# Side-chain replacements at an antibody interface with a bacterial nucleotidyltransferase domain protein

The starting design is an antibody Fv modelled against a bacterial polymerase beta nucleotidyltransferase domain-containing protein. Its VL lies along a target helix rich in basic residues and reaches a strand near the C-terminus, while its VH covers neighboring strands and loops. All structures and outcomes described here are computed, with nothing measured in a laboratory.

Target sequence: MKFEIKENLKNLRLETIEDLKRFLKEFFKNEQVNIYLFGSRAREDNTPFSDVDIGFLADHDISDKLVLLREVLEESNFPYKVDLVDLSSNGELLKIALKEGKRWL

Starting design: VH: EVQLVQSGAEVKKPGSSVKVSCKASGYTFKKSMISWVRQAPGQGLEWMGEIILLGGSIYYAQKFQGRVTITADESTSTAYMELSSLRSEDTAVYYCARLIYSDGILGIYWGQGTLVTVSS VL: NFMLTQPHSVSESPGKTVTISCTRSSGSIGDGFVQWYQQRPGSAPTTVIYRDDERPSGVPDRFSGSIDSSSNSASLTISGLKTEDEADYYCQSWDSSLNDYVFGGGTKLTVL

In silico complex, binder last:
């Protein structure tokens, strides 16, 4: 089954880290999901080429939506590698995200 | 029917502490986000901090860092906010606000408010 | 780190439409969700708009929210004004750089 991308998502610029934040805001607009930047970019000890580590914490299953998000980012010209982590199923990464992360949403 | 019921009004002396409770009822308790907001007489709303019960993260407004402690007891569906080293300018109505996700309904609900008066 | 600026007061006649602005001082208004709260005198706030433009259950559809990136602002629009809409209105957004919520200063709506 092919998921439909909302019309307003198609018009968003996706070039910078701040663009990614706005994209995720719209992508998850109608869902209760907490979104964290974590890892080296949250600590501010990253290089310009460091991965973007994004954690997602929800009380419901978001696995299908994360698959779609990975596909959208892979088909885009977004210049960074984005690591998308479901924090509901990864307790060690959850601890890291809560300790050092910046809550985006 | 969702209800947030806060503890009653308090009168405190400068330098003391106050602990305000916020008990949820009328829905199945689920992990939620609970914010604390205050309003001094004749003033606007001022955020103090929040706890995200899912995952246990706690955020404090920088103005209150070191004076405010936010906790929750899931077994009683009750959140707490404690403010220490009270001053007269801490006189305000203190509100809890809870984001509830239950049965596909997303909403932000407010408690009735707790008046805290700090006077000598 | 940013401020949200609202007009101190607005007034309009019953049956008319009013728009209350909420302008973000730095960064983009689109960087976080904007909420709108109504507070009648002597009462706790209630939520009339969450996540930019969504109405909670029970809020009349004459309340609407929007975001405008060109003016870097959010707006609350109330059509078909009723005297019961007379209240203070606050916008609010999240600052991810400080992990802090920011409230606007509030707008007193008078329905004449």
């Amino acid at each position: 089954m092919k998921f439909e991308i909302k019309e307003n998502l198609k018009n968003l610029r996706l070039e910078t880290i701040e663009d990614l934040k706005r994209f995720l805001k719209e992508f998850f607009k109608n869902e209760q999901v907490n979104i964290y930047l974590f890892g080296s970019r949250a600590r501010e000890d990253n290089t310009p080429f460091s991965d973007v580590d994004i954690g997602f914490l929800a009380d419901h299953d978001i696995s299908d939506k994360l698959v779609l998000l990975r596909e959208v980012l892979e088909e885009s010209n977004f210049p960074y590698k984005v690591d998308l982590v479901d924090l509901s199923s990864n307790g060690e990464l959850l601890k890291i995200a809560l300790k050092e992360g910046k809550r985006w949403l | 029917e969702v209800q947030l019921v806060q503890s009653g009004a308090e009168v405190k002396k400068p330098g003391s502490s106050v602990k305000v409770s916020c008990k949820a009822s009328g829905y199945t308790f689920k992990k939620s986000m609970i914010s604390w907001v205050r309003q001094a007489p004749g003033q606007g709303l001022e955020w103090m901090g929040e706890i995200i019960l899912l995952g246990g993260s706690i955020y404090y407004a920088q103005k209150f860092q070191g004076r405010v402690t936010i906790t929750a007891d899931e077994s009683t569906s009750t959140a707490y906010m404690e403010l220490s080293s009270l001053r007269s300018e801490d006189t305000a109505v203190y509100y809890c606000a809870r984001l509830i996700y239950s049965d596909g309904i997303l909403g932000i609900y407010w408690g009735q408010g707790t008046l805290v008066t700090v006077s000598s | 780190n940013f401020m949200l600026t609202q007009p101190h007061s607005v007034s309009e006649s019953p049956g008319k439409t009013v728009t209350i602005s909420c302008t973000r001082s730095s960064g983009s208004i689109g960087d976080g969700f904007v909420q709108w709260y109504q507070q009648r005198p002597g009462s706790a706030p209630t939520t009339v708009i969450y996540r930019d433009d969504e109405r909670p259950s029970g809020v009349p559809d004459r309340f609407s929210g929007s975001i405008d990136s060109s003016s870097n602002s959010a707006s609350l629009t109330i059509s078909g004004l009723k005297t019961e809409d007379e209240a203070d209105y606050y916008c609010q957004s999240w600052d991810s750089s400080l992990n802090d919520y920011v409230f606007g200063g509030g707008t007193k709506l008078t329905v004449l």

Numbering is sequential along each chain and follows no antibody scheme. Binder residues carry the prefix VH or VL.

On the helical side, VL D31, D52 and D53 form salt bridges with target R22, K25 and K29, respectively. VL F33 rests among target K25, K29 and L105, and VL R51 hydrogen-bonds to the backbone where the helix gives way to a loop. Target R103 is shared between the chains: it pairs with VH E50, lies against VH Y59 and VL W94, and hydrogen-bonds with VL W94, N99 and Y101. CDR-H2 also reaches target L57 and L98, while CDR-H3 covers target Q32.

Each trial modifies the parent sequence, meaning the best design up to that point.

## 1. VH L54I

VH L54, in CDR-H2, lies against target L57, A58 and D59. Replacing it with its isomer isoleucine is predicted to be harmful, and the parent sequence stands. The variant cannot be placed reliably on the target, so its contacts are unknown. Since size and hydrophobicity hardly change, branching closer to the backbone may be what fits poorly.

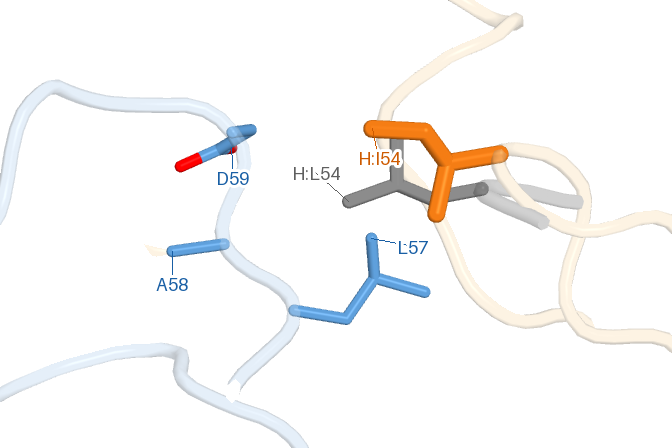
VH L54I beside target L57, A58 and D59, with the old side chain in gray, the new one in orange and target residues in blue. The close-ups each come from a single predicted structure, whose polar contacts are dashed; the text follows the consensus of the predictions, so the two can differ.

## 2. VL F33E/D53E

This trial puts glutamate in place of both VL F33, which touches target K25, K29 and L105, and VL D53, which pairs with target K29. The calculation disfavors the combination, and it is dropped. No dependable binding geometry emerges. Acids might seem suited to nearby lysines, but a lysine also has a long hydrocarbon stem that a ring can cover. Losing that cover is a plausible cost, although the effects of the two replacements cannot be separated.

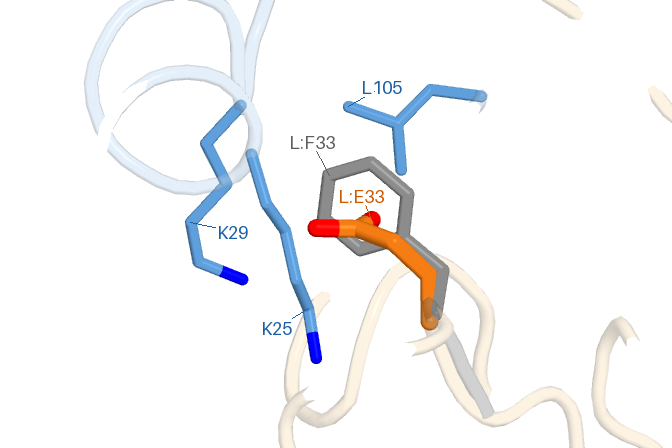
VL F33E, with the variant laid onto the earlier design's pose, near target K25, K29 and L105.

## 3. VH S57R

Arginine replaces VH S57, a CDR-H2 residue that hydrogen-bonds to target Y36 and touches target L98. The predicted effect is harmful, so serine stays. The variant's placement is too uncertain to give contacts, but a long, charged side chain may be hard to accommodate on this partly nonpolar surface.

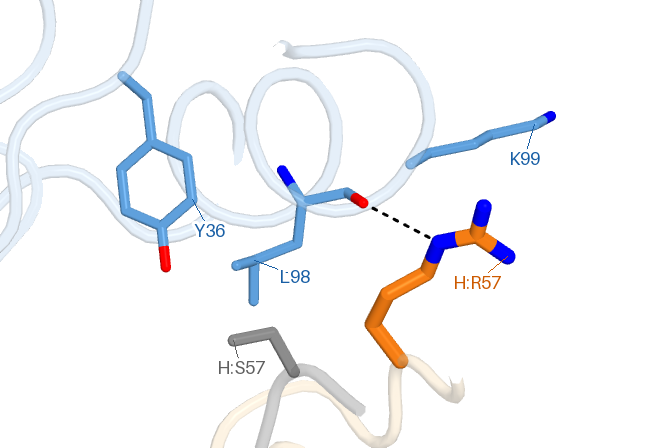
VH S57R with target Y36, L98 and K99.

## 4. VL G30A

VL G30, in CDR-L1, hydrogen-bonds through its backbone to target K25. Alanine here is favored by the calculation and enters the parent sequence. The backbone bond survives, and the residue now also rests against target R22. The benefit probably comes from this added packing, perhaps together with a less flexible loop.

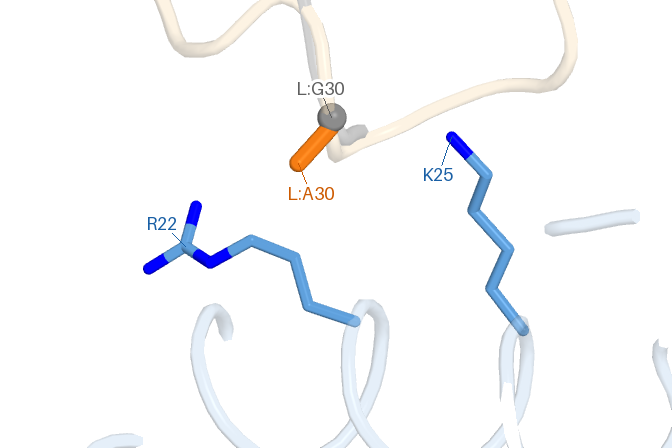
VL G30A with target R22 and K25.

## 5. VL F33Y

Tyrosine adds a hydroxyl to the ring of VL F33, which sits against target K25, K29 and L105. The replacement is predicted to be harmless but offers no clear gain, and phenylalanine is retained. VL Y33 still lies on target K25 and L105 and hydrogen-bonds to the K25 backbone, but its packing against K29 lapses. Nearby, VL R51 picks up a bond to the backbone of target F28. The preserved ring seems to matter more than these exchanges.

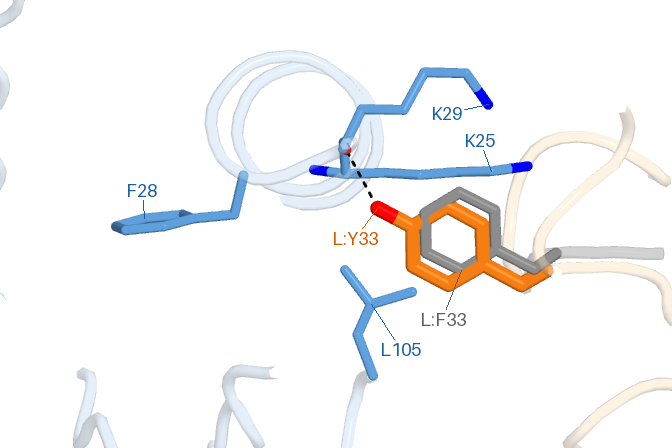
VL F33Y among target K25, F28, K29 and L105.

## 6. VL G32D

Aspartate replaces VL G32, another CDR-L1 glycine whose backbone bonds to target K25. The calculation strongly favors this variant, which becomes the parent sequence.

VL D32 forms a salt bridge with target K21 in place of the earlier bond, and VL D31 no longer sits close to the like-charged target E18 in this model. Across the interface, VH K31 and Y101 gain backbone hydrogen bonds to target Q32, and VH K31 meets target D59. A polar partner for target K21 probably helps directly, and the distant changes suggest that the whole Fv settles differently.

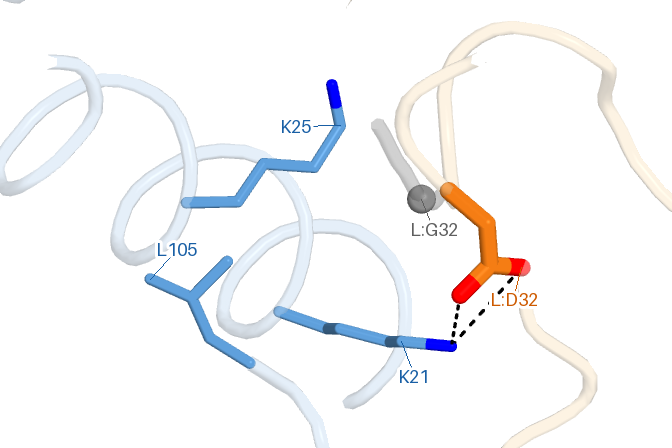
VL G32D with target K21, K25 and L105.

## 7. VL F33Q

The ring of VL F33, lying on target K25, K29 and L105, is exchanged for a neutral glutamine. This is predicted to be very harmful and is not kept. The variant has no trustworthy pose to inspect. Still, tyrosine is tolerated here while glutamine and the glutamate-containing pair are not, which suggests that the site needs a broad aromatic surface.

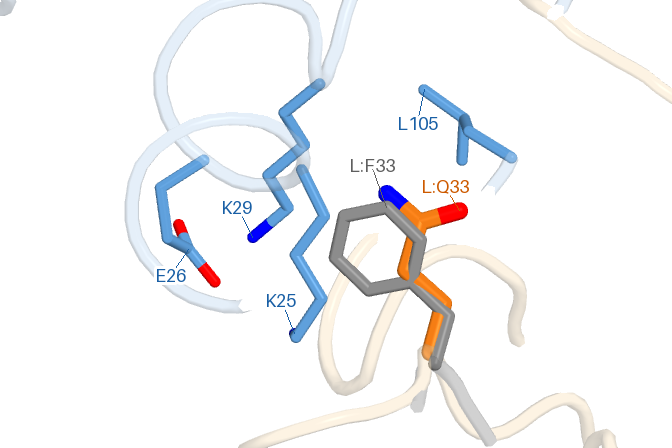
VL F33Q, with the variant laid onto the earlier design's pose, near target K25, E26, K29 and L105.

## 8. VL R51K

VL R51, in CDR-L2, hydrogen-bonds to the backbone of target F28, K29 and E31 and leans on target K29 and L105. The calculation is indifferent to lysine here, so the parent sequence keeps arginine. VL K51 retains only the bond and packing with target K29. The backbone bonds from VH K31 and Y101 to target Q32 also disappear, as does the contact of VH I52 with target N34. These losses cost surprisingly little, perhaps because a long, positive side chain at the end of the helix is sufficient.

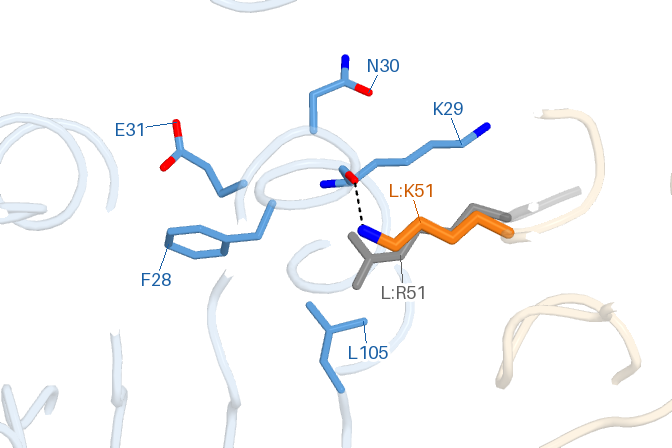
VL R51K with target F28, K29, N30, E31 and L105.

## 9. VH Y101Q/S102R

Two CDR-H3 residues change together. VH Y101 lies against target Q32 and bonds to it through its own backbone, whereas VH S102 has no persistent partner. The pair is predicted to be helpful, and both replacements are carried forward.

VH Q101 gives up target Q32 and hydrogen-bonds to the backbone of target N30. VH R102 makes no lasting contact, and on the other chain VL Y101 loses its bond to target R103. The new backbone bond is a possible source of the gain, but an indirect effect of the arginine cannot be excluded, so neither replacement earns the credit alone.

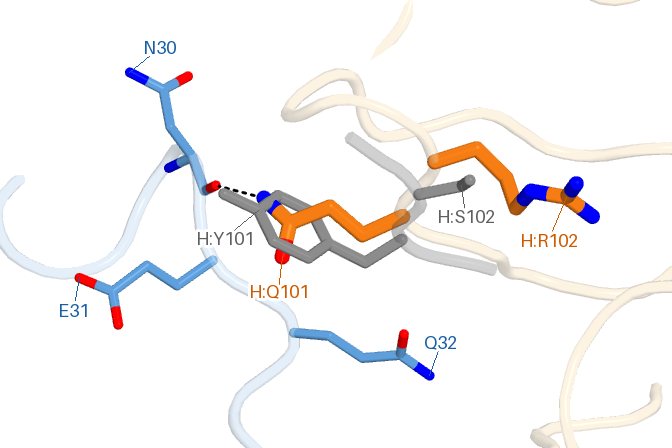
VH Y101Q/S102R beside target N30, E31 and Q32.

## 10. VH M33Q

VH M33, in CDR-H1, only grazes target Q32, N34 and R103. The calculation favors glutamine in its place, and the parent sequence is updated. VH Q33 touches the same residues just as lightly, while VL Y101 recovers its hydrogen bond to target R103. An amide may suit these polar surroundings better than methionine, although its own contacts do not explain the gain.

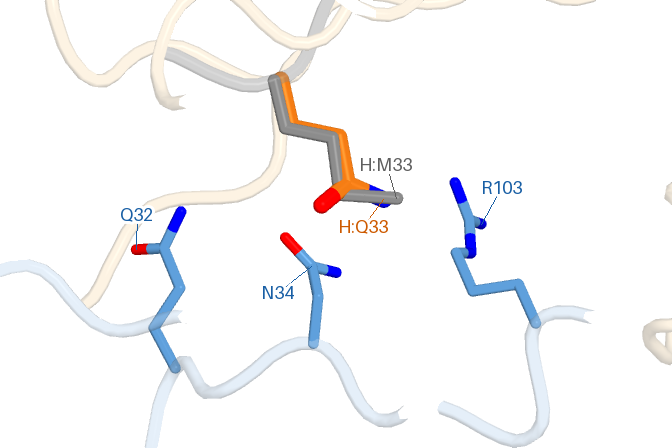
VH M33Q with target Q32, N34 and R103.

## 11. VH L99T

The smaller, more polar threonine replaces VH L99, which rests on target Q32 from CDR-H3. The variant is strongly disfavored by the calculation and is set aside. VH T99 has no stable contact with the target. VH L106 also leaves target E31 and Q32, and VL S28 loses a bond to target R22, though VH D103 now meets target L105. The leucine probably both covers target Q32 and supports the shape of CDR-H3.

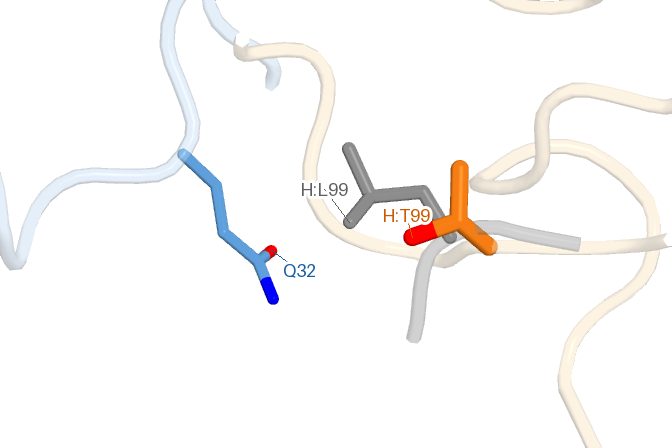
VH L99T beside target Q32.

## 12. VH G55L

VH G55, in CDR-H2, skims a hydrophobic patch made of target L57, L94 and L98. Placing leucine here is predicted to be very harmful, and glycine remains.

VH L55 does reach target L57 and L98, but VH L54 loses target L57 and A58, and VH I52 loses target R103. New hydrogen bonds from VH Q101 to target Q32 and from VL S96 to the backbone of target R103 fail to compensate. The added bulk may displace its neighbors, or the turn may need a backbone conformation that glycine adopts most easily.

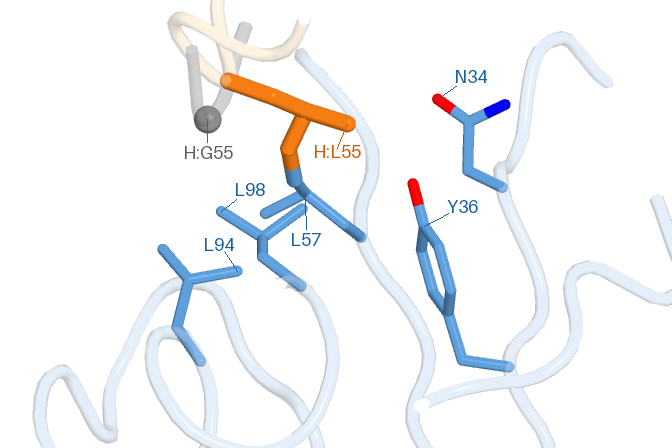
VH G55L with target N34, Y36, L57, L94 and L98.

## 13. VH K31R

Arginine replaces VH K31, a CDR-H1 residue in contact with target D59. The predicted effect is neutral, leaving the parent sequence unchanged. VH R31 keeps that contact and adds a salt bridge to target D59 and a backbone bond to target Q32. These bring no clear advantage, possibly because pairing charges at a surface barely repays the loss of hydration and mobility.

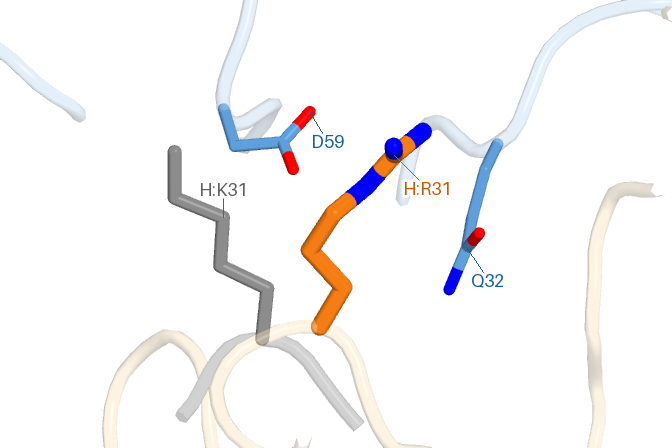
VH K31R with target Q32 and D59.

## 14. VL R51N

Asparagine replaces VL R51, which bonds to the backbone of target F28, K29 and E31 and lies against target K29 and L105. The calculation strongly disfavors it, so arginine stays. VL N51 only brushes target K29 and N30. CDR-H3 also shifts its contacts: VH L99 loses target Q32 and VH L106 loses target E31 and Q32, while VH R102 and D103 meet target L105 and Q32, respectively. Given that lysine is tolerated, the position appears to need length, positive charge or both.

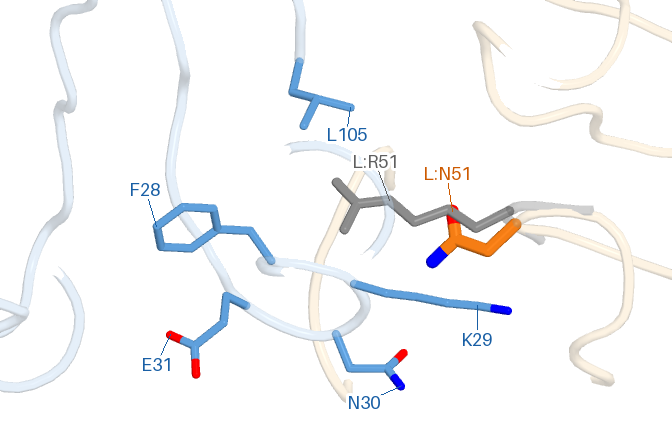
VL R51N with target F28, K29, N30, E31 and L105.

## 15. VL D32N

VL D32, the salt-bridge partner of target K21, becomes the similarly shaped but uncharged asparagine. This is predicted to be harmless, without improving on the parent sequence, and is not adopted. VL N32 hydrogen-bonds to target K21 and to the backbone of target W104. At target R103, a bond from VL S96 to the backbone appears while that from VL Y101 is lost. A short polar side chain thus seems sufficient here, with or without a charge.

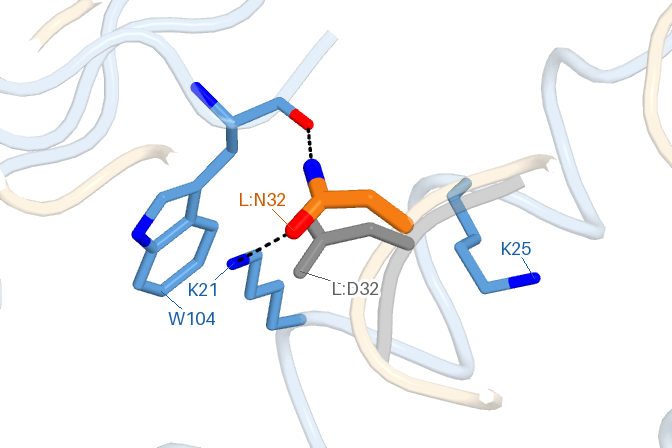
VL D32N with target K21, K25 and W104.

## The resulting design and the target's preferences

The best design is the parent sequence established in trial 10, carrying VH M33Q/Y101Q/S102R and VL G30A/G32D. The calculation strongly favors it over the starting design, and its interface is predicted with confidence. Some like charges remain close, with VL D31 near target E18 and VL D52 near target E26.

Final design: VH: EVQLVQSGAEVKKPGSSVKVSCKASGYTFKKSQISWVRQAPGQGLEWMGEIILLGGSIYYAQKFQGRVTITADESTSTAYMELSSLRSEDTAVYYCARLIQRDGILGIYWGQGTLVTVSS VL: NFMLTQPHSVSESPGKTVTISCTRSSGSIADDFVQWYQQRPGSAPTTVIYRDDERPSGVPDRFSGSIDSSSNSASLTISGLKTEDEADYYCQSWDSSLNDYVFGGGTKLTVL

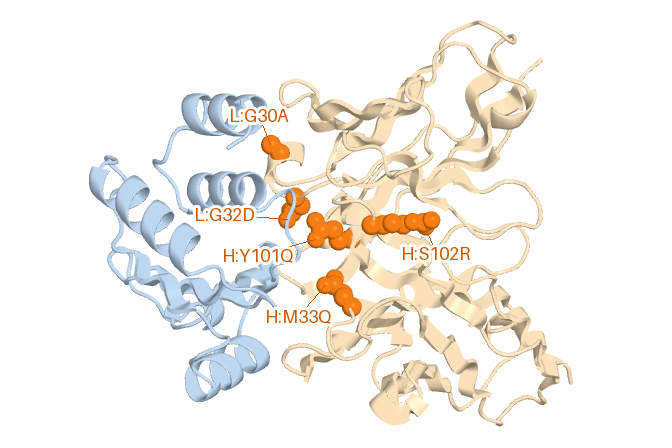
The whole final complex, with the target in pale blue, the binder in pale orange and the side chains that differ from the start as orange spheres.

Along the basic helix, the predictions favor alanine over glycine at VL 30, a short polar partner for target K21 at VL 32, an aromatic ring at VL 33 and a long, positive side chain at VL 51. The salt bridges of VL D31, D52 and D53 persist, as does the enclosure of target R103 by VH E50, VH Y59 and CDR-L3, although none of these is tested alone.

Near target N30 to N34, the predictions favor leucine at VH 99, glutamine at VH 33, and VH Q101 together with R102. Against the hydrophobic patch, they favor CDR-H2 as it begins, with VH L54, G55 and S57.

The replacements to avoid, by the same predictions, are those that remove the ring at VL 33, shorten VL 51 or VH 99 to a small polar residue, move the branch at VH 54, or add bulk at VH 55 or 57. A new contact appears most useful when it leaves the neighboring packing intact.